Researcher: The target is a type II toxin-antitoxin system toxin of the RelE/ParE family, from Bacteroidales.

Target sequence: MKRYEVIITENAQQDLRDLSNTIIFEYKSPITAIRYLRGIYDEFRWLQSNAESLKIQTSKSFAKFGFNTRRINYKKMAIIYCVVANIVYIKRVIPAGTINVIK

Starting minibinder: QEEEEENDRKFEFKFFITMFRILLEQLEEFLLSAEGGDGGTSFTAEEIEKMRKIYERLRKAEEQWEEEFDEAELEALLAEEE

Co-folded model of the target and the binder:
């Protein structure tokens, strides 16, 4: 079974900070924030073995994320990543409803 | 072989610890600001105290994960706080 190294880009790290901040302070729920982070962590673990099981996105809204980007969802969040050789680059972690409006 | 497994375990530990520390930093910054009586928050004193107790439990758990992430401990903590 092919194994991938998962690298979280600076933009994705900032997305995770923004997500945590929103859940903690707007929704007043640190426990929910931890659950979200745990769920996203589990998706990243799944990508270590399954990163190329999901199709490359072809819609124009994904061009801004770079070539050959793929998506996996966790709850309302979209995890946008690409695969280069045996490395998965997590490019963004954003609300799925915002893909068309985020630059 | 054994080096590859070690690297995989180190990645999983480092990745989650980094994300967990992001949450801890945000809570810590908020709690320090709340001690100063900053008018930038809409939280009640009761809500702030609840968040402080959660922060203390999370920080204690994180300190015990020096070399290894304990998934069972995290699940127990999350179930207890519900």
């Amino acid at each position: 079974m092919k194994r991938y190294e998962v690298i979280i880009t600076e933009n994705a790290q900032q997305d995770l900070r923004d997500l945590s901040n929103t859940i903690i302070f707007e929704y007043k729920s640190p426990i929910t924030a931890i659950r979200y982070l745990r769920g996203i962590y589990d998706e990243f673990r799944w990508l270590q073995s399954n990163a190329e099981s999901l199709k490359i996105q072809t819609s124009k809204s994904f061009a801004k994320f770079g070539f050959n980007t793929r998506r996996i969802n966790y709850k309302k969040m979209a995890i946008i990543y690409c695969v280069v050789a045996n490395i998965v680059y997590i490019k963004r972690v954003i609300p799925a409803g915002t893909i068309n409006v985020i630059k | 072989q054994e080096e590859e497994e070690e690297n995989d375990r180190k990645f999983e530990f480092k990745f989650f610890i980094t994300m967990f520390r992001i949450l801890l930093e945000q809570l810590e910054e908020f709690l320090l600001s709340a001690e100063g009586g900053d008018g930038g928050t809409s939280f009640t004193a009761e809500e702030i105290e609840k968040m402080r107790k959660i922060y203390e439990r999370l920080r204690k758990a994180e300190e015990q994960w020096e070399e290894e992430f304990d998934e069972a401990e995290l699940e127990a903590l999350l179930a207890e706080e519900e």

What is the site like?

Modeller: It is mostly helical, with an adjoining strand. The binder's first helix lies along a hydrophobic stretch that includes target Leu16, Ile24, Ile34, Leu37 and Tyr41. Its second helix sits near target Lys28 and Pro30, and its third faces target Ile31, Arg35, Arg38 and Arg45. Every structure and outcome here reflects a computed prediction of the interface rather than a laboratory measurement.

Researcher: With the starting design as the current lead, what does the binder mutation p.Ser42Asp do, in the loop after the first helix?

Modeller: The predicted effect is neutral. Serine only grazes target Lys28, and so does aspartate, so the added negative charge forms no salt bridge with it. The lead keeps Ser42.

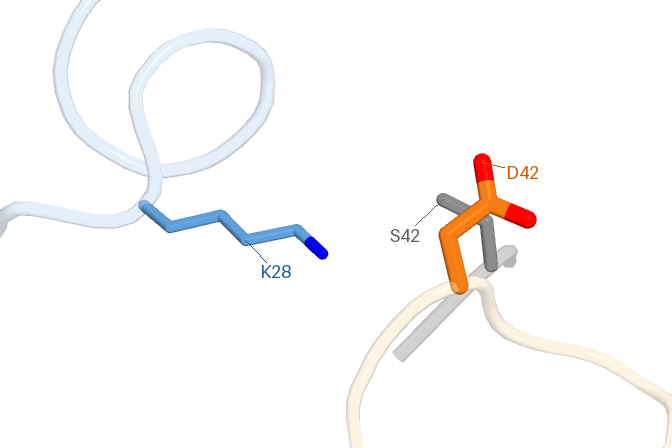
Binder p.Ser42Asp beside target Lys28, with the old side chain gray, the new one orange and target residues blue. Here and below, any dashes link polar atoms that lie close in one sampled model; some don't hold up in repeat predictions, and the text doesn't count them.

Researcher: And p.Glu12His, in the loop before the first helix?

Modeller: Predicted binding is about the same. Glutamate forms a salt bridge with target Arg45, whereas histidine rests against that arginine and target Tyr41. Ring packing may compensate for the lost charge pair, or the pair may be worth little. Histidine is not adopted.

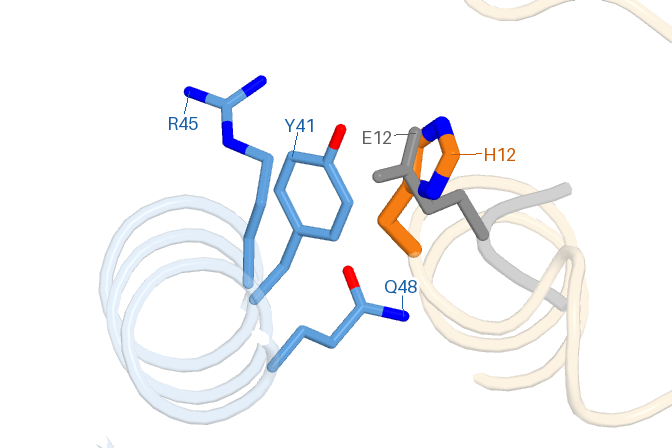
Binder p.Glu12His with target Tyr41, Arg45 and Gln48.

Researcher: What about p.Glu47Asp, in the second helix?

Modeller: No real change in affinity is expected. Glutamate lies against target Lys28 and pairs with its charge, while the shorter aspartate holds no lasting contact. The pose shifts, and binder Asp8 picks up contacts with target Thr9 and Glu10. The salt bridge itself appears dispensable, though the lead stays as it is.

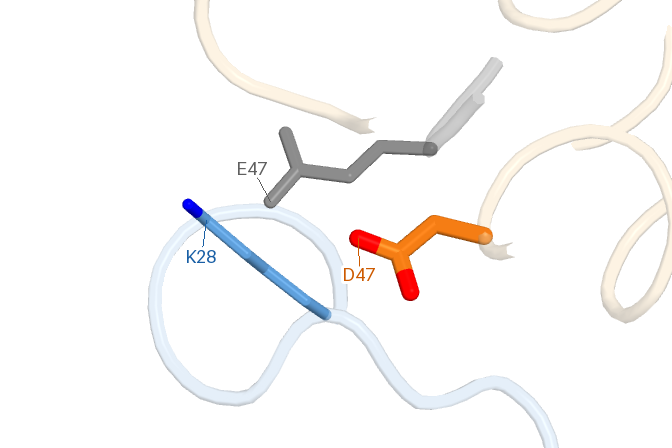
Binder p.Glu47Asp with target Lys28.

Researcher: How does p.Glu81Asp fare, at the end of the third helix?

Modeller: It is an equivalent predicted binder. Both acids lean on target Ile31, whose hydrocarbon side chain offers their charge no partner. Shortening the acid seems to matter little, and the mutation is set aside.

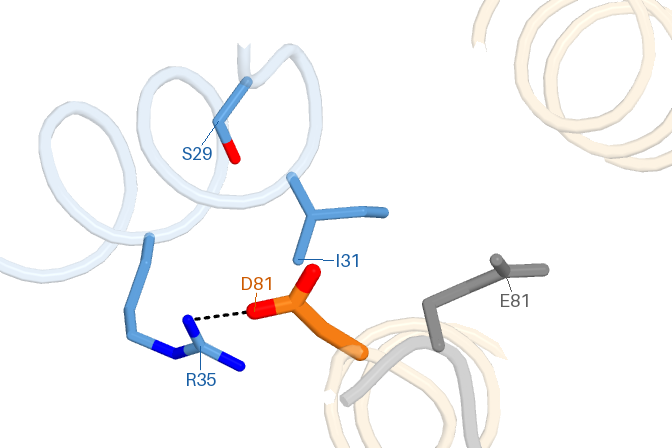
Binder p.Glu81Asp with target Ser29, Ile31 and Arg35.

Researcher: What happens with p.Glu47Lys?

Modeller: It is predicted to impair binding, so the lead keeps Glu47. The mutation puts a positive charge where glutamate pairs with target Lys28. Repulsion is a plausible cause, since aspartate is tolerated, but this candidate's pose is too uncertain for its contacts to be described.

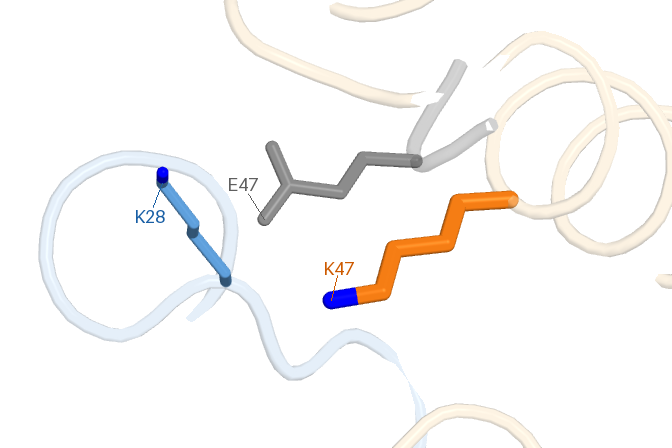
Binder p.Glu47Lys, overlaid on the earlier design's pose, with target Lys28.

Researcher: And p.Glu71Ala, in the third helix?

Modeller: The predicted effect is negligible. Glutamate forms salt bridges with target Arg38 and Arg45, and alanine has no stable contact with the target. Such pairs can contribute little when water competes for the charges, which may be the case here. The current lead is unchanged.

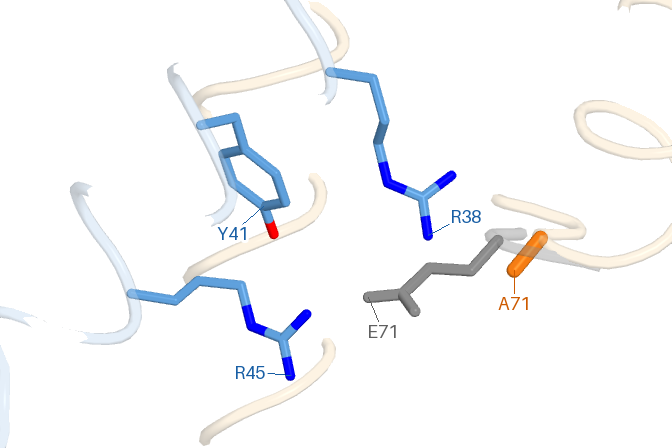
Binder p.Glu71Ala with target Arg38, Tyr41 and Arg45.

Researcher: What does p.Met19Trp do, in the first helix?

Modeller: It is predicted to improve binding, and this candidate becomes the current lead. Methionine sits among target Leu16, Leu37, Ile40, Tyr41 and Phe44. Tryptophan keeps Leu16 and Leu37, leaves the others and reaches target Arg17. Nearby, binder Phe16 now meets target Leu37, binder Phe20 meets target Ile34, and binder Gln26 hydrogen-bonds to target Ser20. The broad indole ring may seat the helix better on this hydrophobic surface, although binder Leu23 and Leu27 give up some packing.

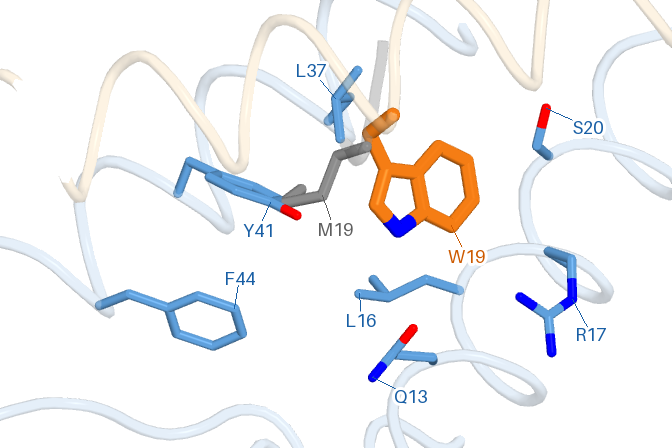
Binder p.Met19Trp with target Gln13, Leu16, Arg17, Ser20, Leu37, Tyr41 and Phe44.

Researcher: On that lead, what about p.Glu12Asp?

Modeller: The predicted effect is strongly positive, and Asp12 joins Trp19 in the current lead. Glutamate lies against target Arg45 and Gln48, with a salt bridge to the arginine, while aspartate merely brushes target Tyr41. The new contacts are elsewhere in the loop: binder Asp8 and Lys10 settle against target Ile7, and binder Lys10 pairs with target Glu5. Aspartate often favors turns and helix starts, so it may help the loop lie along the target strand. Its own contacts do not explain the gain.

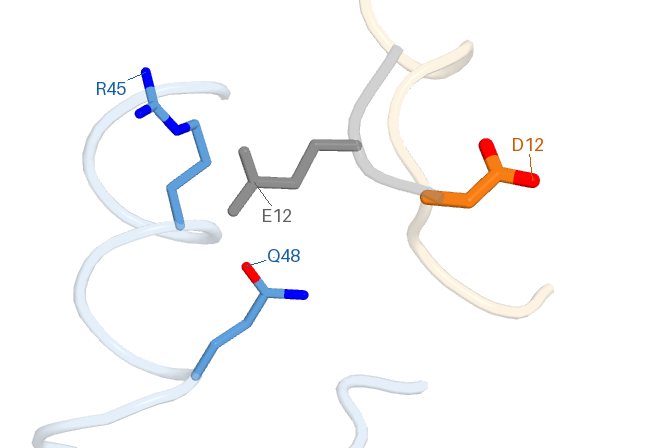
Binder p.Glu12Asp with target Arg45 and Gln48.

Researcher: And p.Phe11Thr, next door?

Modeller: That candidate is a much poorer predicted binder and is dropped. Phenylalanine nestles among target Val6, Ile8, Tyr41, Phe44, Arg45 and Gln48, while its backbone hydrogen-bonds to that of Val6. Threonine maintains none of this, and binder Asn7 and Asp8 lose contacts too. The ring probably anchors the loop between the target's strand and helix.

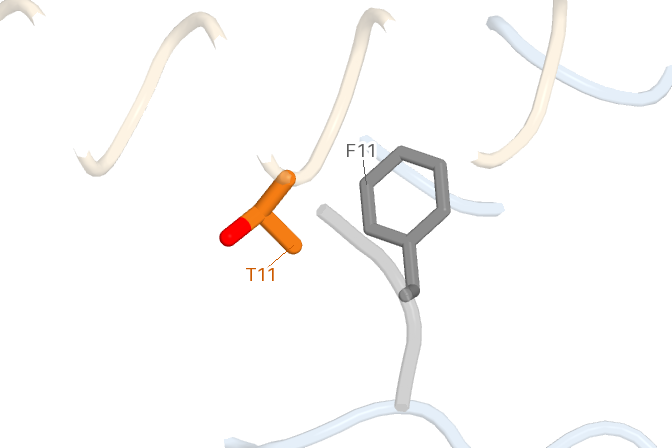
Binder p.Phe11Thr, with the old binder overlaid on the new pose and no target residue near enough to draw.

Researcher: How does p.Glu47Tyr fare?

Modeller: It is expected to reduce affinity sharply, so Glu47 stays. The packing and salt bridge with target Lys28 give way to a glancing contact with target Pro30, and the first helix's packing rearranges. Aspartate loses the same bridge without a predicted penalty in the starting design, so the likelier trouble is tyrosine's bulk or the removal of negative charge from this area.

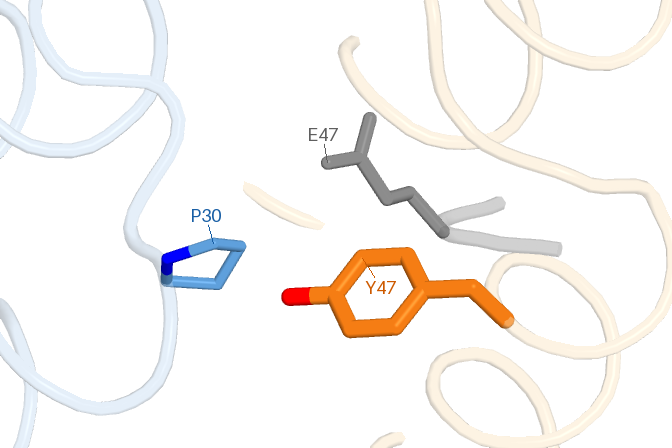
Binder p.Glu47Tyr with target Pro30, the old binder overlaid on the new pose.

Researcher: What about p.Leu78Glu, in the third helix?

Modeller: The predicted effect is strongly negative. Leucine rests on target Ile34 and Arg35, with a backbone hydrogen bond to the arginine. Glutamate makes a salt bridge with that arginine but leaves Ile34 for Ile31, and binder Phe16 and Trp19 lose some packing. The charge pair apparently cannot replace a nonpolar side chain on this patch. The lead retains Leu78.

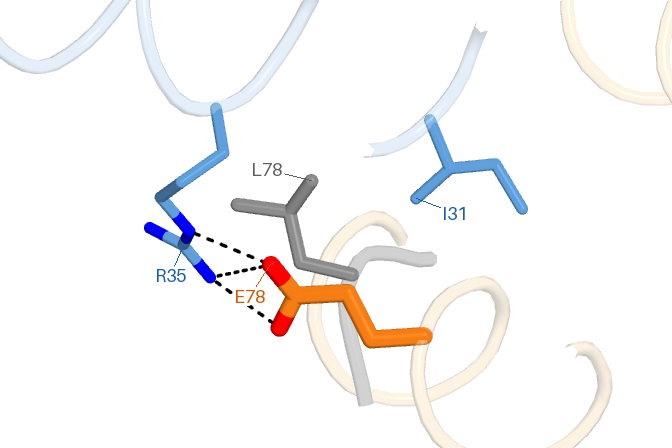
Binder p.Leu78Glu with target Ile31 and Arg35, the old binder overlaid on the new pose.

Researcher: And p.Glu81Met?

Modeller: This is a better predicted binder, and it becomes the current lead. In the preceding lead, Glu81 has no persistent target contact, whereas methionine lies against target Ile31. Both acids touch that isoleucine in the starting background, so the advantage probably comes from giving it a nonpolar partner. Other contacts shift as well, with binder Glu71 pairing with target Arg45 and binder Glu75 with target Arg35.

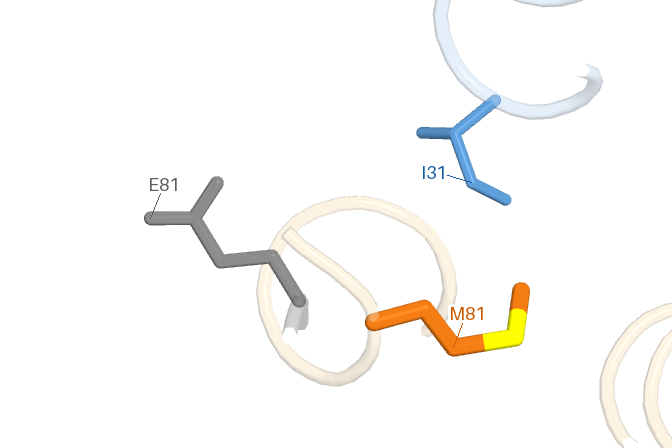
Binder p.Glu81Met with target Ile31.

Researcher: What does p.Phe15Leu do, in the first helix?

Modeller: Predicted binding holds about level. Phenylalanine touches target Ile8, Leu16, Leu37, Tyr41 and Phe44, and leucine keeps only Ile8 and Tyr41. Binder Trp19 moves from target Gln13 and Arg17 toward Tyr41 and Phe44, perhaps covering for the smaller side chain. Phe15 remains in the lead.

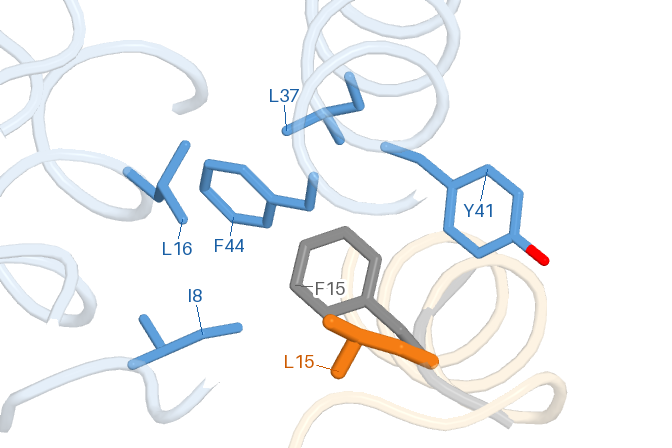
Binder p.Phe15Leu with target Ile8, Leu16, Leu37, Tyr41 and Phe44.

Researcher: What about p.Phe11Thr now that the lead carries Met81?

Modeller: It is again predicted to impair binding severely and is not kept. Threonine loses both the ring's packing and the backbone bond to target Val6, and binder Asn7 and Asp8 also give up contacts. Methionine at the other end of the interface does not appear to compensate.

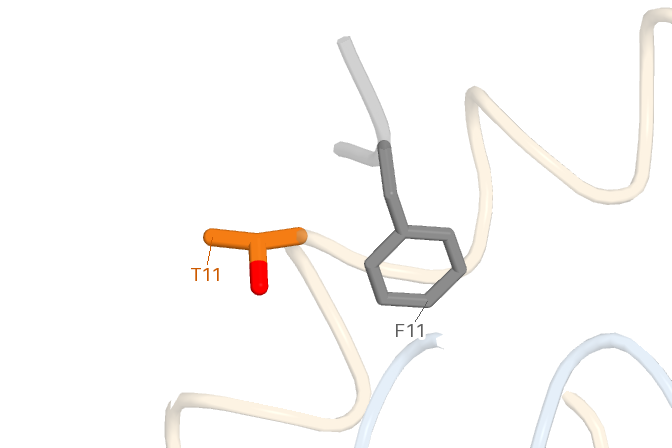
Binder p.Phe11Thr in the Met81 design, with the old binder overlaid on the new pose and no target residue near enough to draw.

Researcher: And p.Phe43Leu, in the loop before the second helix?

Modeller: Affinity is expected to fall, so the lead keeps Phe43. Phenylalanine lies against target Phe25 and Lys28, but leucine reaches only the lysine. Farther away, binder Phe15 loses target Leu37, Tyr41 and Phe44. The contact between aromatic rings may help hold the whole binder in position.

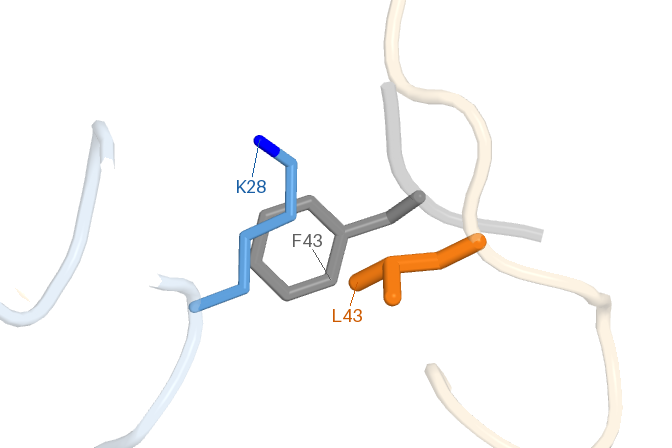
Binder p.Phe43Leu with target Lys28, the old binder overlaid on the new pose.

Researcher: How does p.Phe11Gln fare?

Modeller: It is a far poorer predicted binder, and Phe11 stays. Glutamine hydrogen-bonds to target Gln48 but loses the ring's packing and the backbone bond to target Val6. Binder Asp12 gains contacts with target Tyr41 and Arg45, yet these do not make up the loss. Together with threonine, this suggests that polar side chains are a poor match for the pocket.

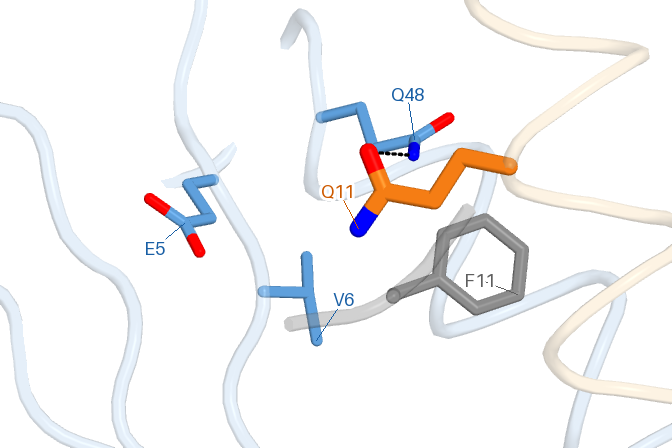
Binder p.Phe11Gln with target Glu5, Val6 and Gln48, the old binder overlaid on the new pose.

Researcher: What about p.Asn7Glu, earlier in that loop?

Modeller: The predicted effect is neutral. Asparagine touches and hydrogen-bonds to target Glu10. Glutamate gives that up, as might be expected between like charges, but keeps the backbone hydrogen bond to target Gln13. Binder Arg9 also gains a bond to that glutamine, possibly offsetting the loss. The lead is unchanged.

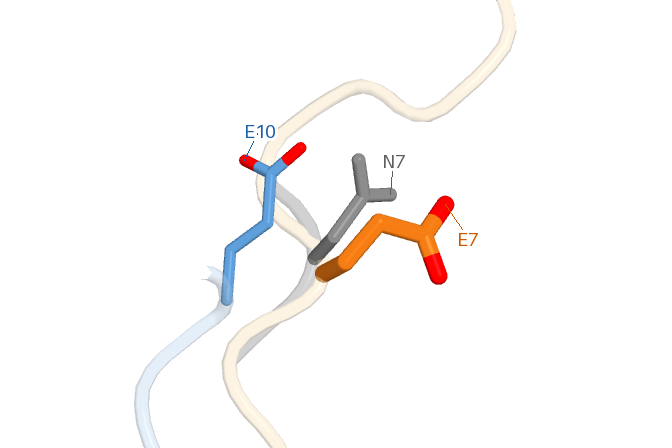
Binder p.Asn7Glu with target Glu10.

Researcher: And p.Gly40Asp, in the loop between the first and second helices?

Modeller: It leaves predicted binding essentially unchanged. Neither glycine nor aspartate stays in contact with the target, so the added charge probably faces solvent. The lead keeps Gly40.

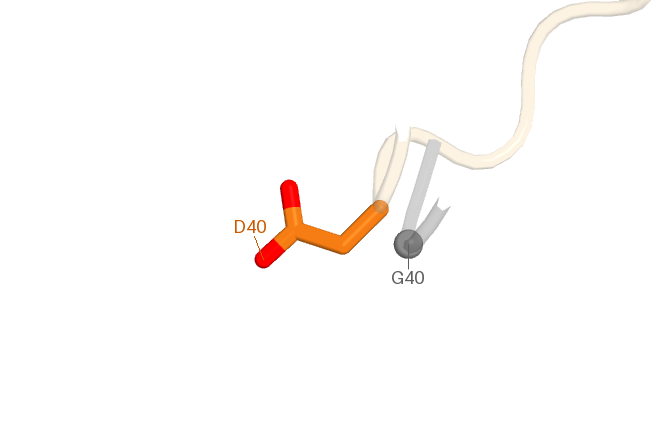
Binder p.Gly40Asp, with no target residue near enough to draw.

Researcher: Which design comes out best overall?

Modeller: The one carrying p.Met19Trp, p.Glu12Asp and p.Glu81Met. It is a far better predicted binder than the starting design, and its interface is modelled with confidence.

Final sequence: QEEEEENDRKFDFKFFITWFRILLEQLEEFLLSAEGGDGGTSFTAEEIEKMRKIYERLRKAEEQWEEEFDEAELEALLAEME

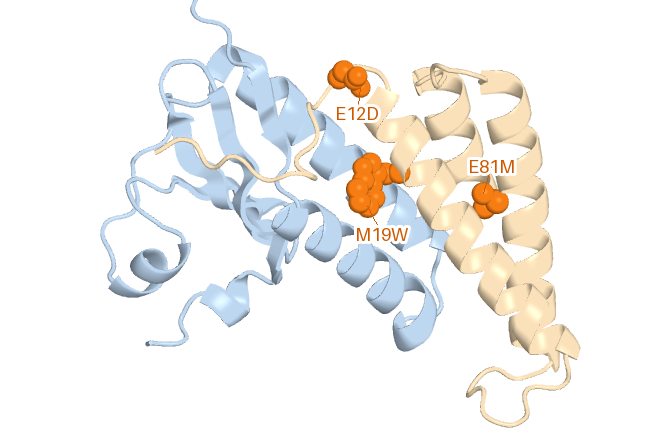
The whole final complex, with the target pale blue, the binder pale orange and the side chains that differ from the start as orange spheres.

Researcher: So what does this target want from a binder?

Modeller: The predictions favor hydrophobic anchors spread along the site. Binder Phe11 fills the pocket around target Val6, Ile8, Tyr41 and Phe44, and Trp19 covers target Leu16, Arg17 and Leu37. Binder position 43 prefers phenylalanine to leucine beside target Phe25, whereas position 15 accepts either. On the third helix, nonpolar Leu78 and Met81 suit the patch around target Ile31 and Ile34.

Among the charged positions, the predictions favor aspartate at binder position 12, apparently for the way the loop then meets the target strand, and an acid at position 47, near target Lys28. Individual salt bridges seem to count for less than packing, since those of binder Glu12, Glu47 and Glu71 can each be lost without a predicted cost. Binder positions 7, 40 and 42 tolerate an acid but gain nothing from it.

The predictions argue against polar replacements for binder Phe11, lysine or tyrosine at position 47, and trading Leu78 for an acid, even one that makes a new salt bridge.